# Mutating a minibinder against RecX

The target is the regulatory protein RecX from Pseudomonadota.

Target sequence: MSEADKARQALYATVTRQIESNTPPAAGKAMKRLREKGYSDEQAMGLIAAALSHEMTTVMKSGTTYNAARYAKSLDRLPKLPWSKA

Starting binder sequence: SEEEKEIDEVEERFKLAYAIVSAYLEDQMAAAAKSNGKVLRELKKIKSKMEEIKRKFEAELSSPDPDLKELKKLNKELFDAMDEVYAVIDKAQ

The predicted pose of the binder on its target:
Amino acid sequence: MSEADKARQALYATVTRQIESNTPPAAGKAMKRLREKGYSDEQAMGLIAAALSHEMTTVMKSGTTYNAARYAKSLDRLPKLPWSKA
Amino acid sequence: SEEEKEIDEVEERFKLAYAIVSAYLEDQMAAAAKSNGKVLRELKKIKSKMEEIKRKFEAELSSPDPDLKELKKLNKELFDAMDEVYAVIDKAQ
């Protein structure tokens, strides 16, 4: 199993835990909102995982710590991606 | 030593960032293969760039006296390549 495959599995497991535990609440809200907009579960999971991965890489790039408010804001913007200028 | 600690931190950051972005890139390449050949070609170019950066990073880390300045430069190059991926996807929206 490649390192990318391991990372992808870990990201999706983390998203699943966030939704199941309602922590942050924005994860469950995003899943519900994306389903209502017609996204498949696979598409919605992929979008939420993209927001999580972007927050993690932002932390690594800047040398800062995880920012729960920033992550929740990224989730609230879905399906608009967190790096989108528009 | 402080330098050895910094090398370990740069290595850890590089490996995690590379794995996370590679996972996203592979998912986007698979999606682009279905419907957007231009995006796929752009993502493939970035994938090749990331692979070259990783090769250089591993070679420097494996050298007898790894140069922290070079490792930090390669780490910055990886983050720049990550931004290129995000820009390609943003433009394709």

All structures and binding outcomes described here were predicted by computer, and none was measured in an assay.

## Around the target's M60, T57 and W83

The first mutant was R13K/E26A/F79I. In the binder's first helix, R13 lay against the target's M60, and E26 sat near the target's similarly charged D5. In the third helix, F79 covered the target's M60 and K61. The combination was computed to be strongly unfavorable, and the starting design remained the parent, the best design so far. The mutant could not be placed reliably on the target. Losing the broad phenylalanine ring may have mattered, but the three effects could not be separated.

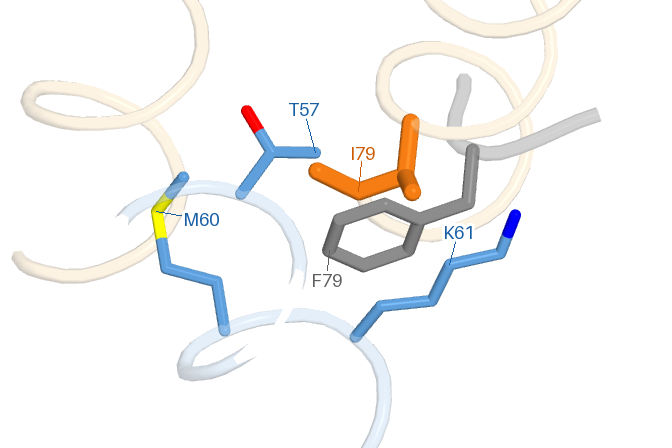
F79I beside the target's T57, M60 and K61, with the old side chain in gray, the new one in orange and target residues in blue. The close-ups each come from a single predicted structure, whose polar contacts are dashed; the description keeps to bonds found in a majority of the models.

Q28Y changed a residue in the binder's first helix that had no consistent contact with RecX. This mutant came out far behind in the prediction and was dropped. Its position on the target was uncertain, so there were no contacts to explain the loss.

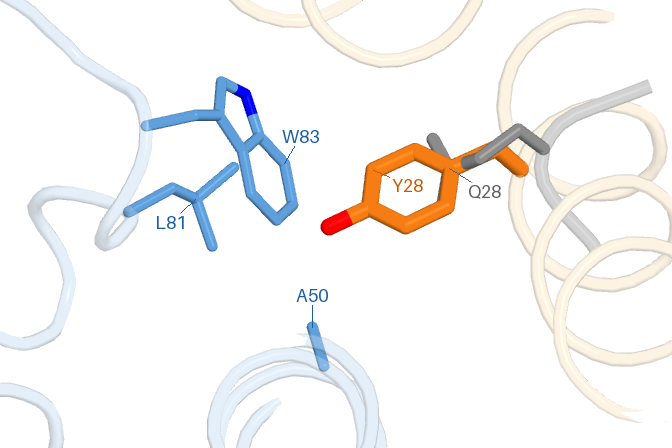
Q28Y with the target's A50, L81 and W83.

M82R replaced a methionine in the binder's third helix that rested against the target's T57. The modelled interface improved greatly, and this mutant became the parent. The arginine hydrogen-bonded to the target's T57 and T58, despite lying near the positive K61. Elsewhere in the binder, I20 gained contact with the target's M60 and F79 with its T57, while Y86 switched its hydrogen bond from the target's T57 to H54. The binder's A17 lost contact with the target's M60, and its E26 no longer sat close to the target's D5. Arginine's long reach and hydrogen-bond donors probably suited the threonine hydroxyls better than the largely nonpolar methionine had.

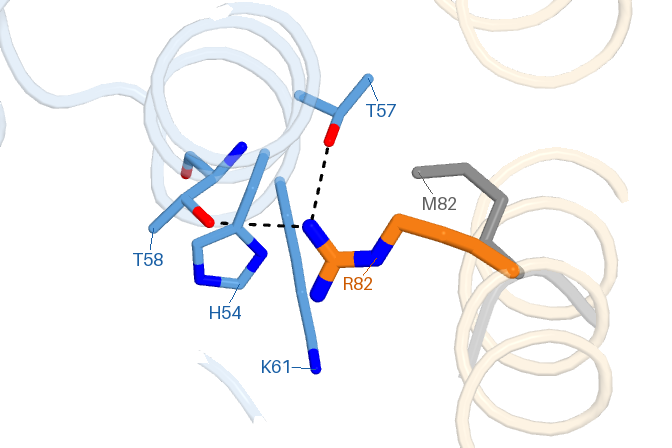
M82R with the target's H54, T57, T58 and K61.

Q28Y was then made in this new parent, where the glutamine still had no lasting contact with RecX. It was predicted to be very harmful and was not kept. The tyrosine only grazed the target's A50, L81 and W83, while the binder's Y24 left A50 and W83 for the target's S53. The added ring may have displaced a well-seated neighbor while offering little itself.

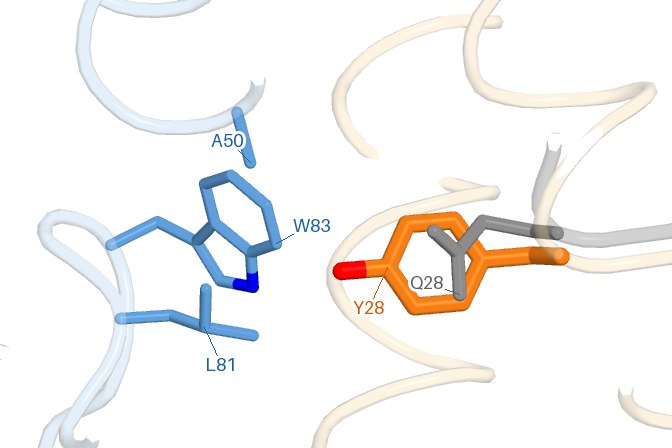
Q28Y in the M82R background, with the target's A50, L81 and W83.

## The target's H54 and the neighboring threonines

Y86L altered a tyrosine in the binder's third helix that lay against the target's H54 and W83 and hydrogen-bonded to H54. The mutation was computed to be highly unfavorable, so the parent stayed. No dependable arrangement of the complex emerged. Leucine has neither a flat ring nor a hydroxyl, and either loss could have contributed.

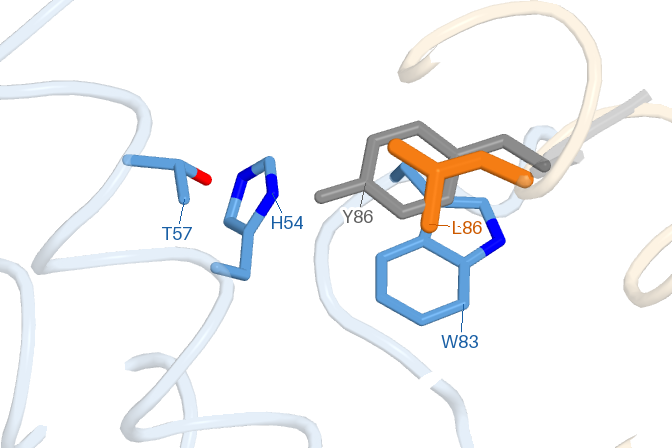
Y86L overlaid on the parent's pose, with the target's H54, T57 and W83.

Y86M put a flexible side chain in place of the same tyrosine, beside the target's H54 and W83. The modelled interface deteriorated sharply, and the mutation was discarded. Methionine still touched both residues but made no hydrogen bond to H54, and the binder's D27 lost one to the target's Y12. Together with the leucine result, this suggested that hydrophobic contact alone was not enough at position 86.

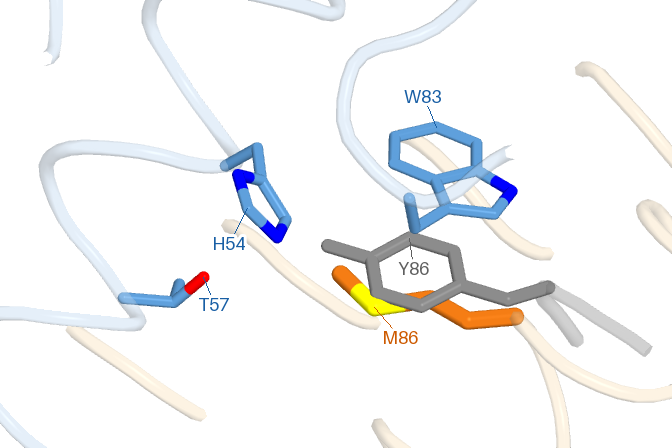
Y86M with the target's H54, T57 and W83.

R82E reversed the charge of the binder arginine that hydrogen-bonded to the target's T57 and T58 near K61. The mutant came out behind in the prediction, and arginine was retained. Glutamate formed a salt bridge with K61 and kept a hydrogen bond to T57, but did not bond to T58. The contacts that the binder's I20, F79 and Y86 had gained with M82R also disappeared. Engaging both threonines and seating those neighbors apparently mattered more than complementing the lysine's charge.

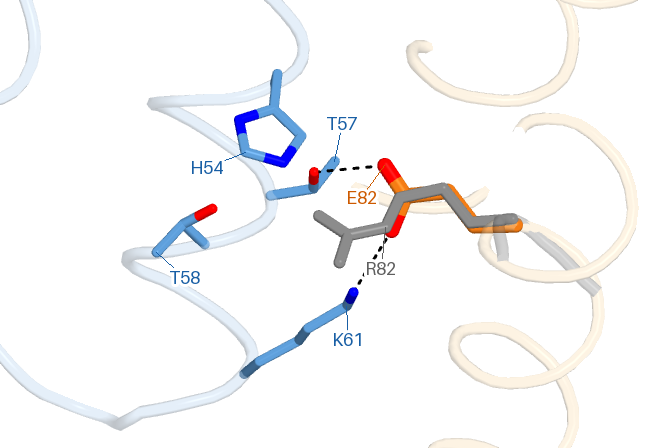
R82E with the target's H54, T57, T58 and K61.

I20V/Y24E/R82K changed three binder residues in contact with RecX. I20 sat against the target's S53, M56, T57 and M60, Y24 against its A50 and W83, and R82 bonded to its T57 and T58. The set was predicted to be severely harmful and was rejected. The complex could not be modelled with confidence. Smaller side chains, a charge beside a nonpolar patch and the loss of arginine's hydrogen-bonding geometry were all plausible causes.

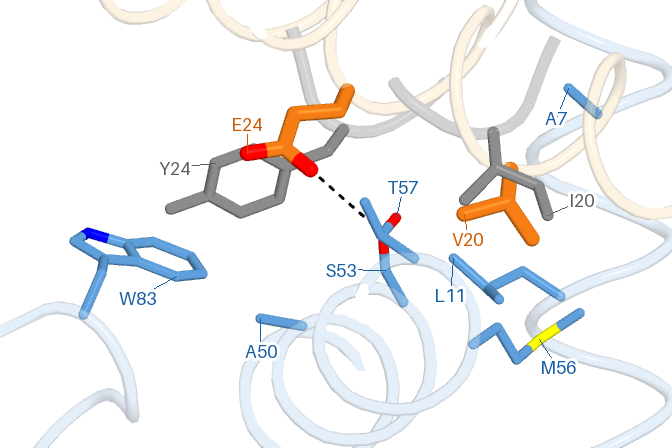
I20V and Y24E with the target's A7, L11, A50, S53, M56, T57 and W83.

## Along the target's T57 to K61

E9S/L16I/V21L lay entirely in the binder's first helix. E9 had no regular target contact, L16 leaned on the target's M60, and V21 just brushed its T57. The combination was computed to be favorable, and all three mutations passed into the new parent.

Each new residue touched much what its predecessor had. Nearby, however, the binder's R13, A17 and A23 gained contacts with the target's G63, M60 and A4, respectively. The binder's I20 lost contact with the target's M60, D27 its hydrogen bond to the target's Y12, and D83 its salt bridge with the target's K61. The helix may have settled into a better fit, though no single mutation could be credited.

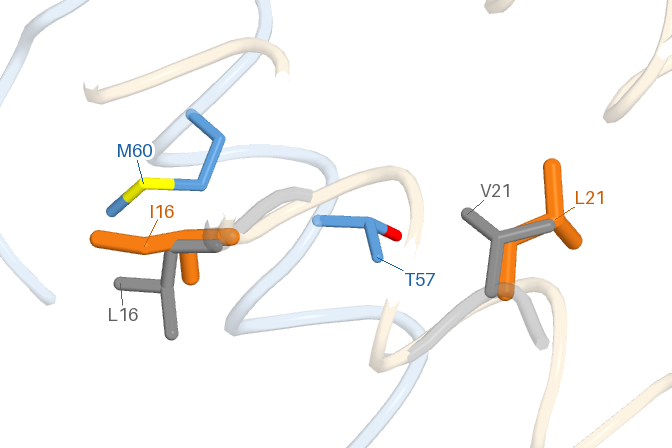
L16I and V21L with the target's T57 and M60.

In Q28Y/E77Q/F79M, the binder's Q28 and third-helix E77 had no persistent target contacts, whereas F79 spread over the target's T57, M60 and K61. The prediction put this mutant far behind, and the parent was unchanged. Y28 and Q77 made no lasting contacts either. M79 kept T57 and K61 but missed M60, and the binder's R13 lost the target's G63. This mutant alone could not show which change was responsible.

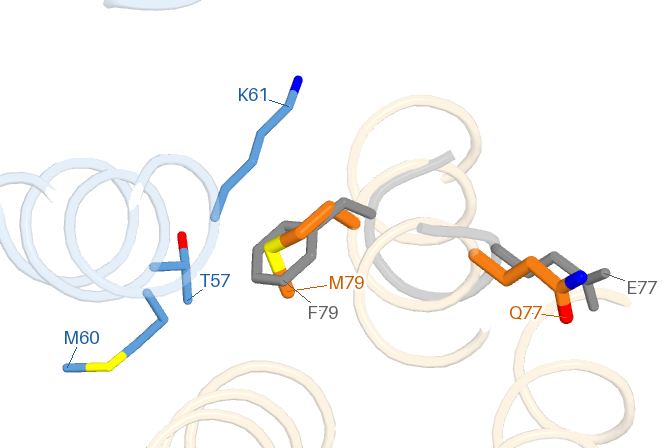
F79M and E77Q with the target's T57, M60 and K61.

F79M was next made by itself, replacing the ring that covered the target's T57, M60 and K61. The modelled interface deteriorated greatly, so phenylalanine stayed. Methionine held only K61, while the binder's D27 and D90 lost close packing with the target's R8 and S84, respectively. This mutation was therefore sufficient for a large predicted loss, probably because a thin, flexible chain could not cover the same surface as a rigid ring.

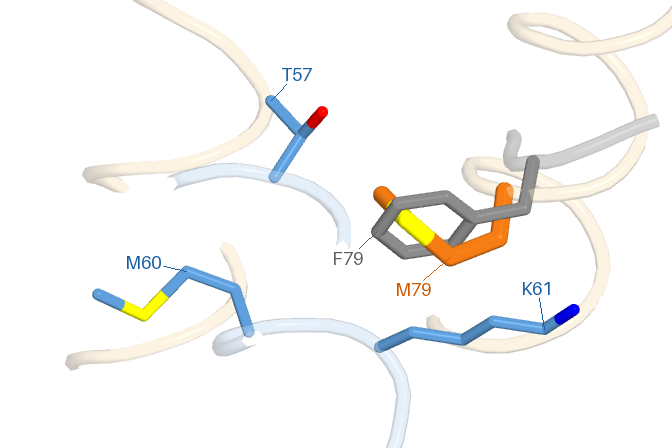
F79M alone, with the target's T57, M60 and K61.

## The rim and positions outside the interface

Q28Y was also made alone in the current parent, whose glutamine remained without a stable target contact. It was computed to be unfavorable and was left out. The tyrosine skimmed the target's A50, L81 and W83. The binder's I89 gained contact with the target's W83, and its D90 lost contact with the target's S84. Y24 was not dislodged this time, so its displacement could not be the whole explanation, and the contacts left the cause unclear.

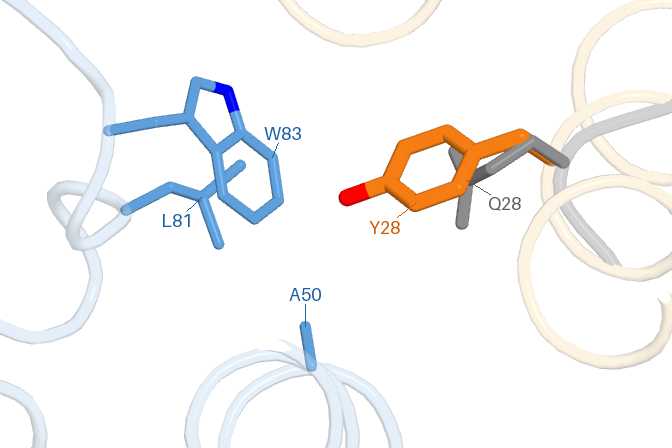
Q28Y in the E9S/L16I/V21L/M82R background, with the target's A50, L81 and W83.

G37P replaced a glycine in the binder's second helix with no sustained target contact. It was predicted to be harmless but brought no clear gain, and the parent was kept. Proline likewise stayed off the target. Although it often disrupts helices, it seemed to be tolerated here.

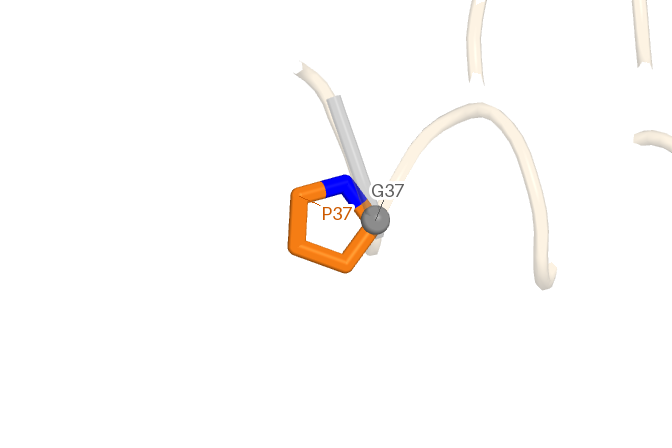
G37P, with no target residue near enough to be drawn.

I89V shortened a side chain in the binder's third helix that lightly touched the target's L81 and W83. The mutant came out about level in the prediction and was not adopted. Valine made the same faint contacts, suggesting that the missing carbon had contributed little.

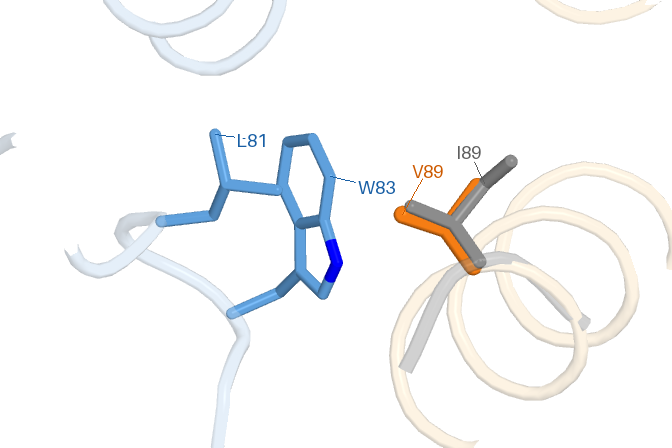
I89V with the target's L81 and W83.

## The target's E3 and R8, and its W83 loop

A19V/D27E/Y86V involved both contacting helices of the binder. A19 sat against the target's E3, D27 formed a salt bridge with its R8, and Y86 engaged its H54 and W83. The combination was computed to be very unfavorable and was set aside. No trustworthy binding arrangement was found. Given the other substitutions at position 86, losing the tyrosine was a likely contributor, leaving the effects of A19V and D27E unknown.

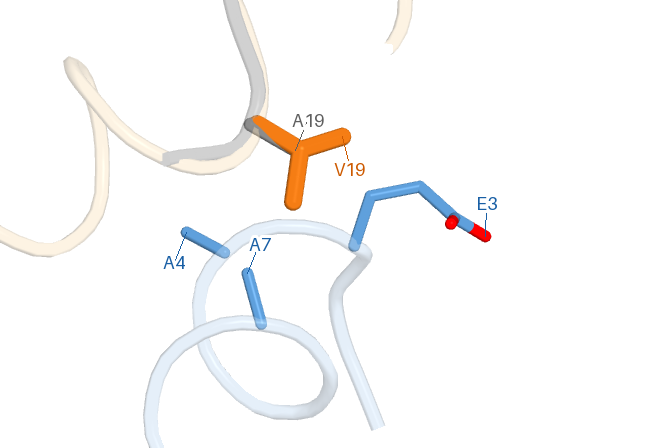
A19V overlaid on the parent's pose, with the target's E3, A4 and A7.

E77Q, on its own, removed a charge from the binder's third helix at a position without regular target contact. The modelled interface was essentially unchanged, and the parent stayed. Glutamine found no partner on RecX either, so E77Q probably had little part in the predicted loss from Q28Y/E77Q/F79M.

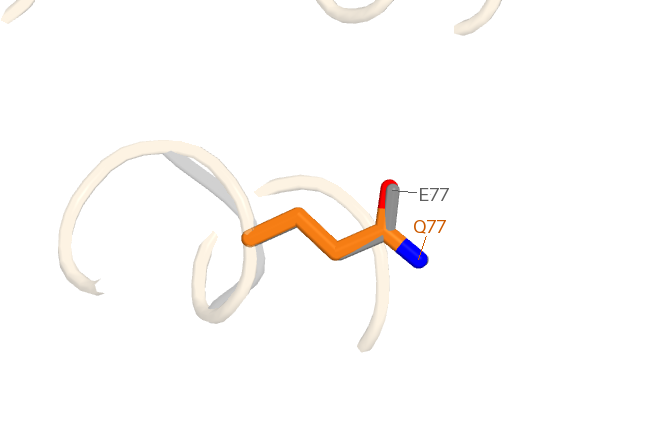
E77Q, with no target residue within drawing range.

R13Y/E26D/D90S changed three polar binder residues. R13 lay against the target's M60 and G63 and hydrogen-bonded to the M60 backbone. E26 formed a salt bridge with the target's R8, close to its D5. D90 hydrogen-bonded to the target's W83 and touched its S84. The set was predicted to be highly harmful and was not carried forward. The mutant's placement was unreliable. Exchanging arginine for a ring and shortening the other two side chains may have broken these polar links, but their separate roles were unresolved.

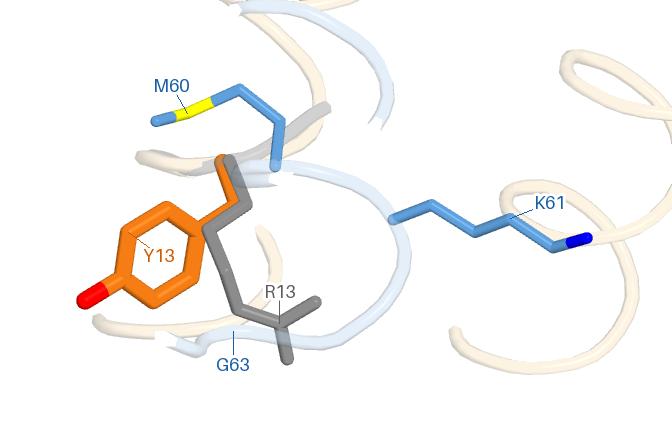
R13Y overlaid on the parent's pose, with the target's M60, K61 and G63.

## The complex as a whole

The best design was E9S/L16I/V21L/M82R. It came out far ahead of the starting binder in the prediction, with a confidently modelled interface.

Final binder sequence: SEEEKEIDSVEERFKIAYAILSAYLEDQMAAAAKSNGKVLRELKKIKSKMEEIKRKFEAELSSPDPDLKELKKLNKELFDARDEVYAVIDKAQ

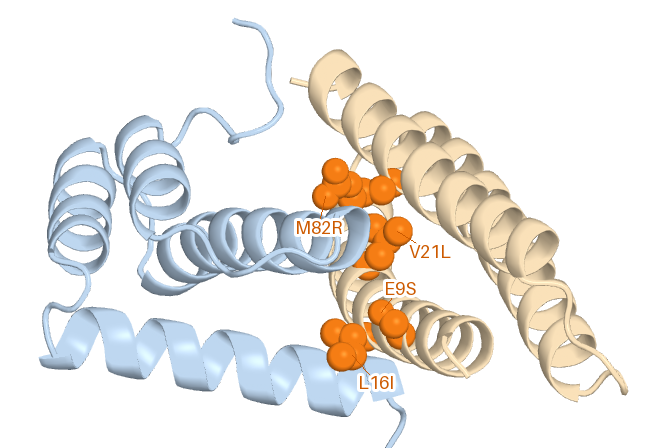
The whole final complex, with the target in pale blue, the binder in pale orange and the side chains that differ from the start as orange spheres.

The predictions favored a binder whose third helix presented three particular side chains to the target's H54 to K61 stretch. Phenylalanine at 79 covered the target's T57, M60 and K61. Arginine at 82 hydrogen-bonded to its T57 and T58. Tyrosine at 86 offered a ring to its H54 and W83, and a hydrogen bond to H54.

Support for the other positions came from modelled contacts and combined mutations, and was less certain. In the first helix, nonpolar side chains at 16, 17 and 20 met the target's S53 to M60 surface, alanines at 19 and 23 fitted against its E3, A4 and R8, and tyrosine at 24 covered its A50 and W83. Acidic residues at 26 and 27 paired with the target's R8, while the binder's R13 and D90 added hydrogen bonds to the target's M60 backbone and W83, respectively.

G37P, E77Q and I89V made little predicted difference. The predictions argued against tyrosine at 28, against glutamate at 82 despite its salt bridge, and against replacing the rings at 79 and 86 with nonaromatic hydrophobic side chains.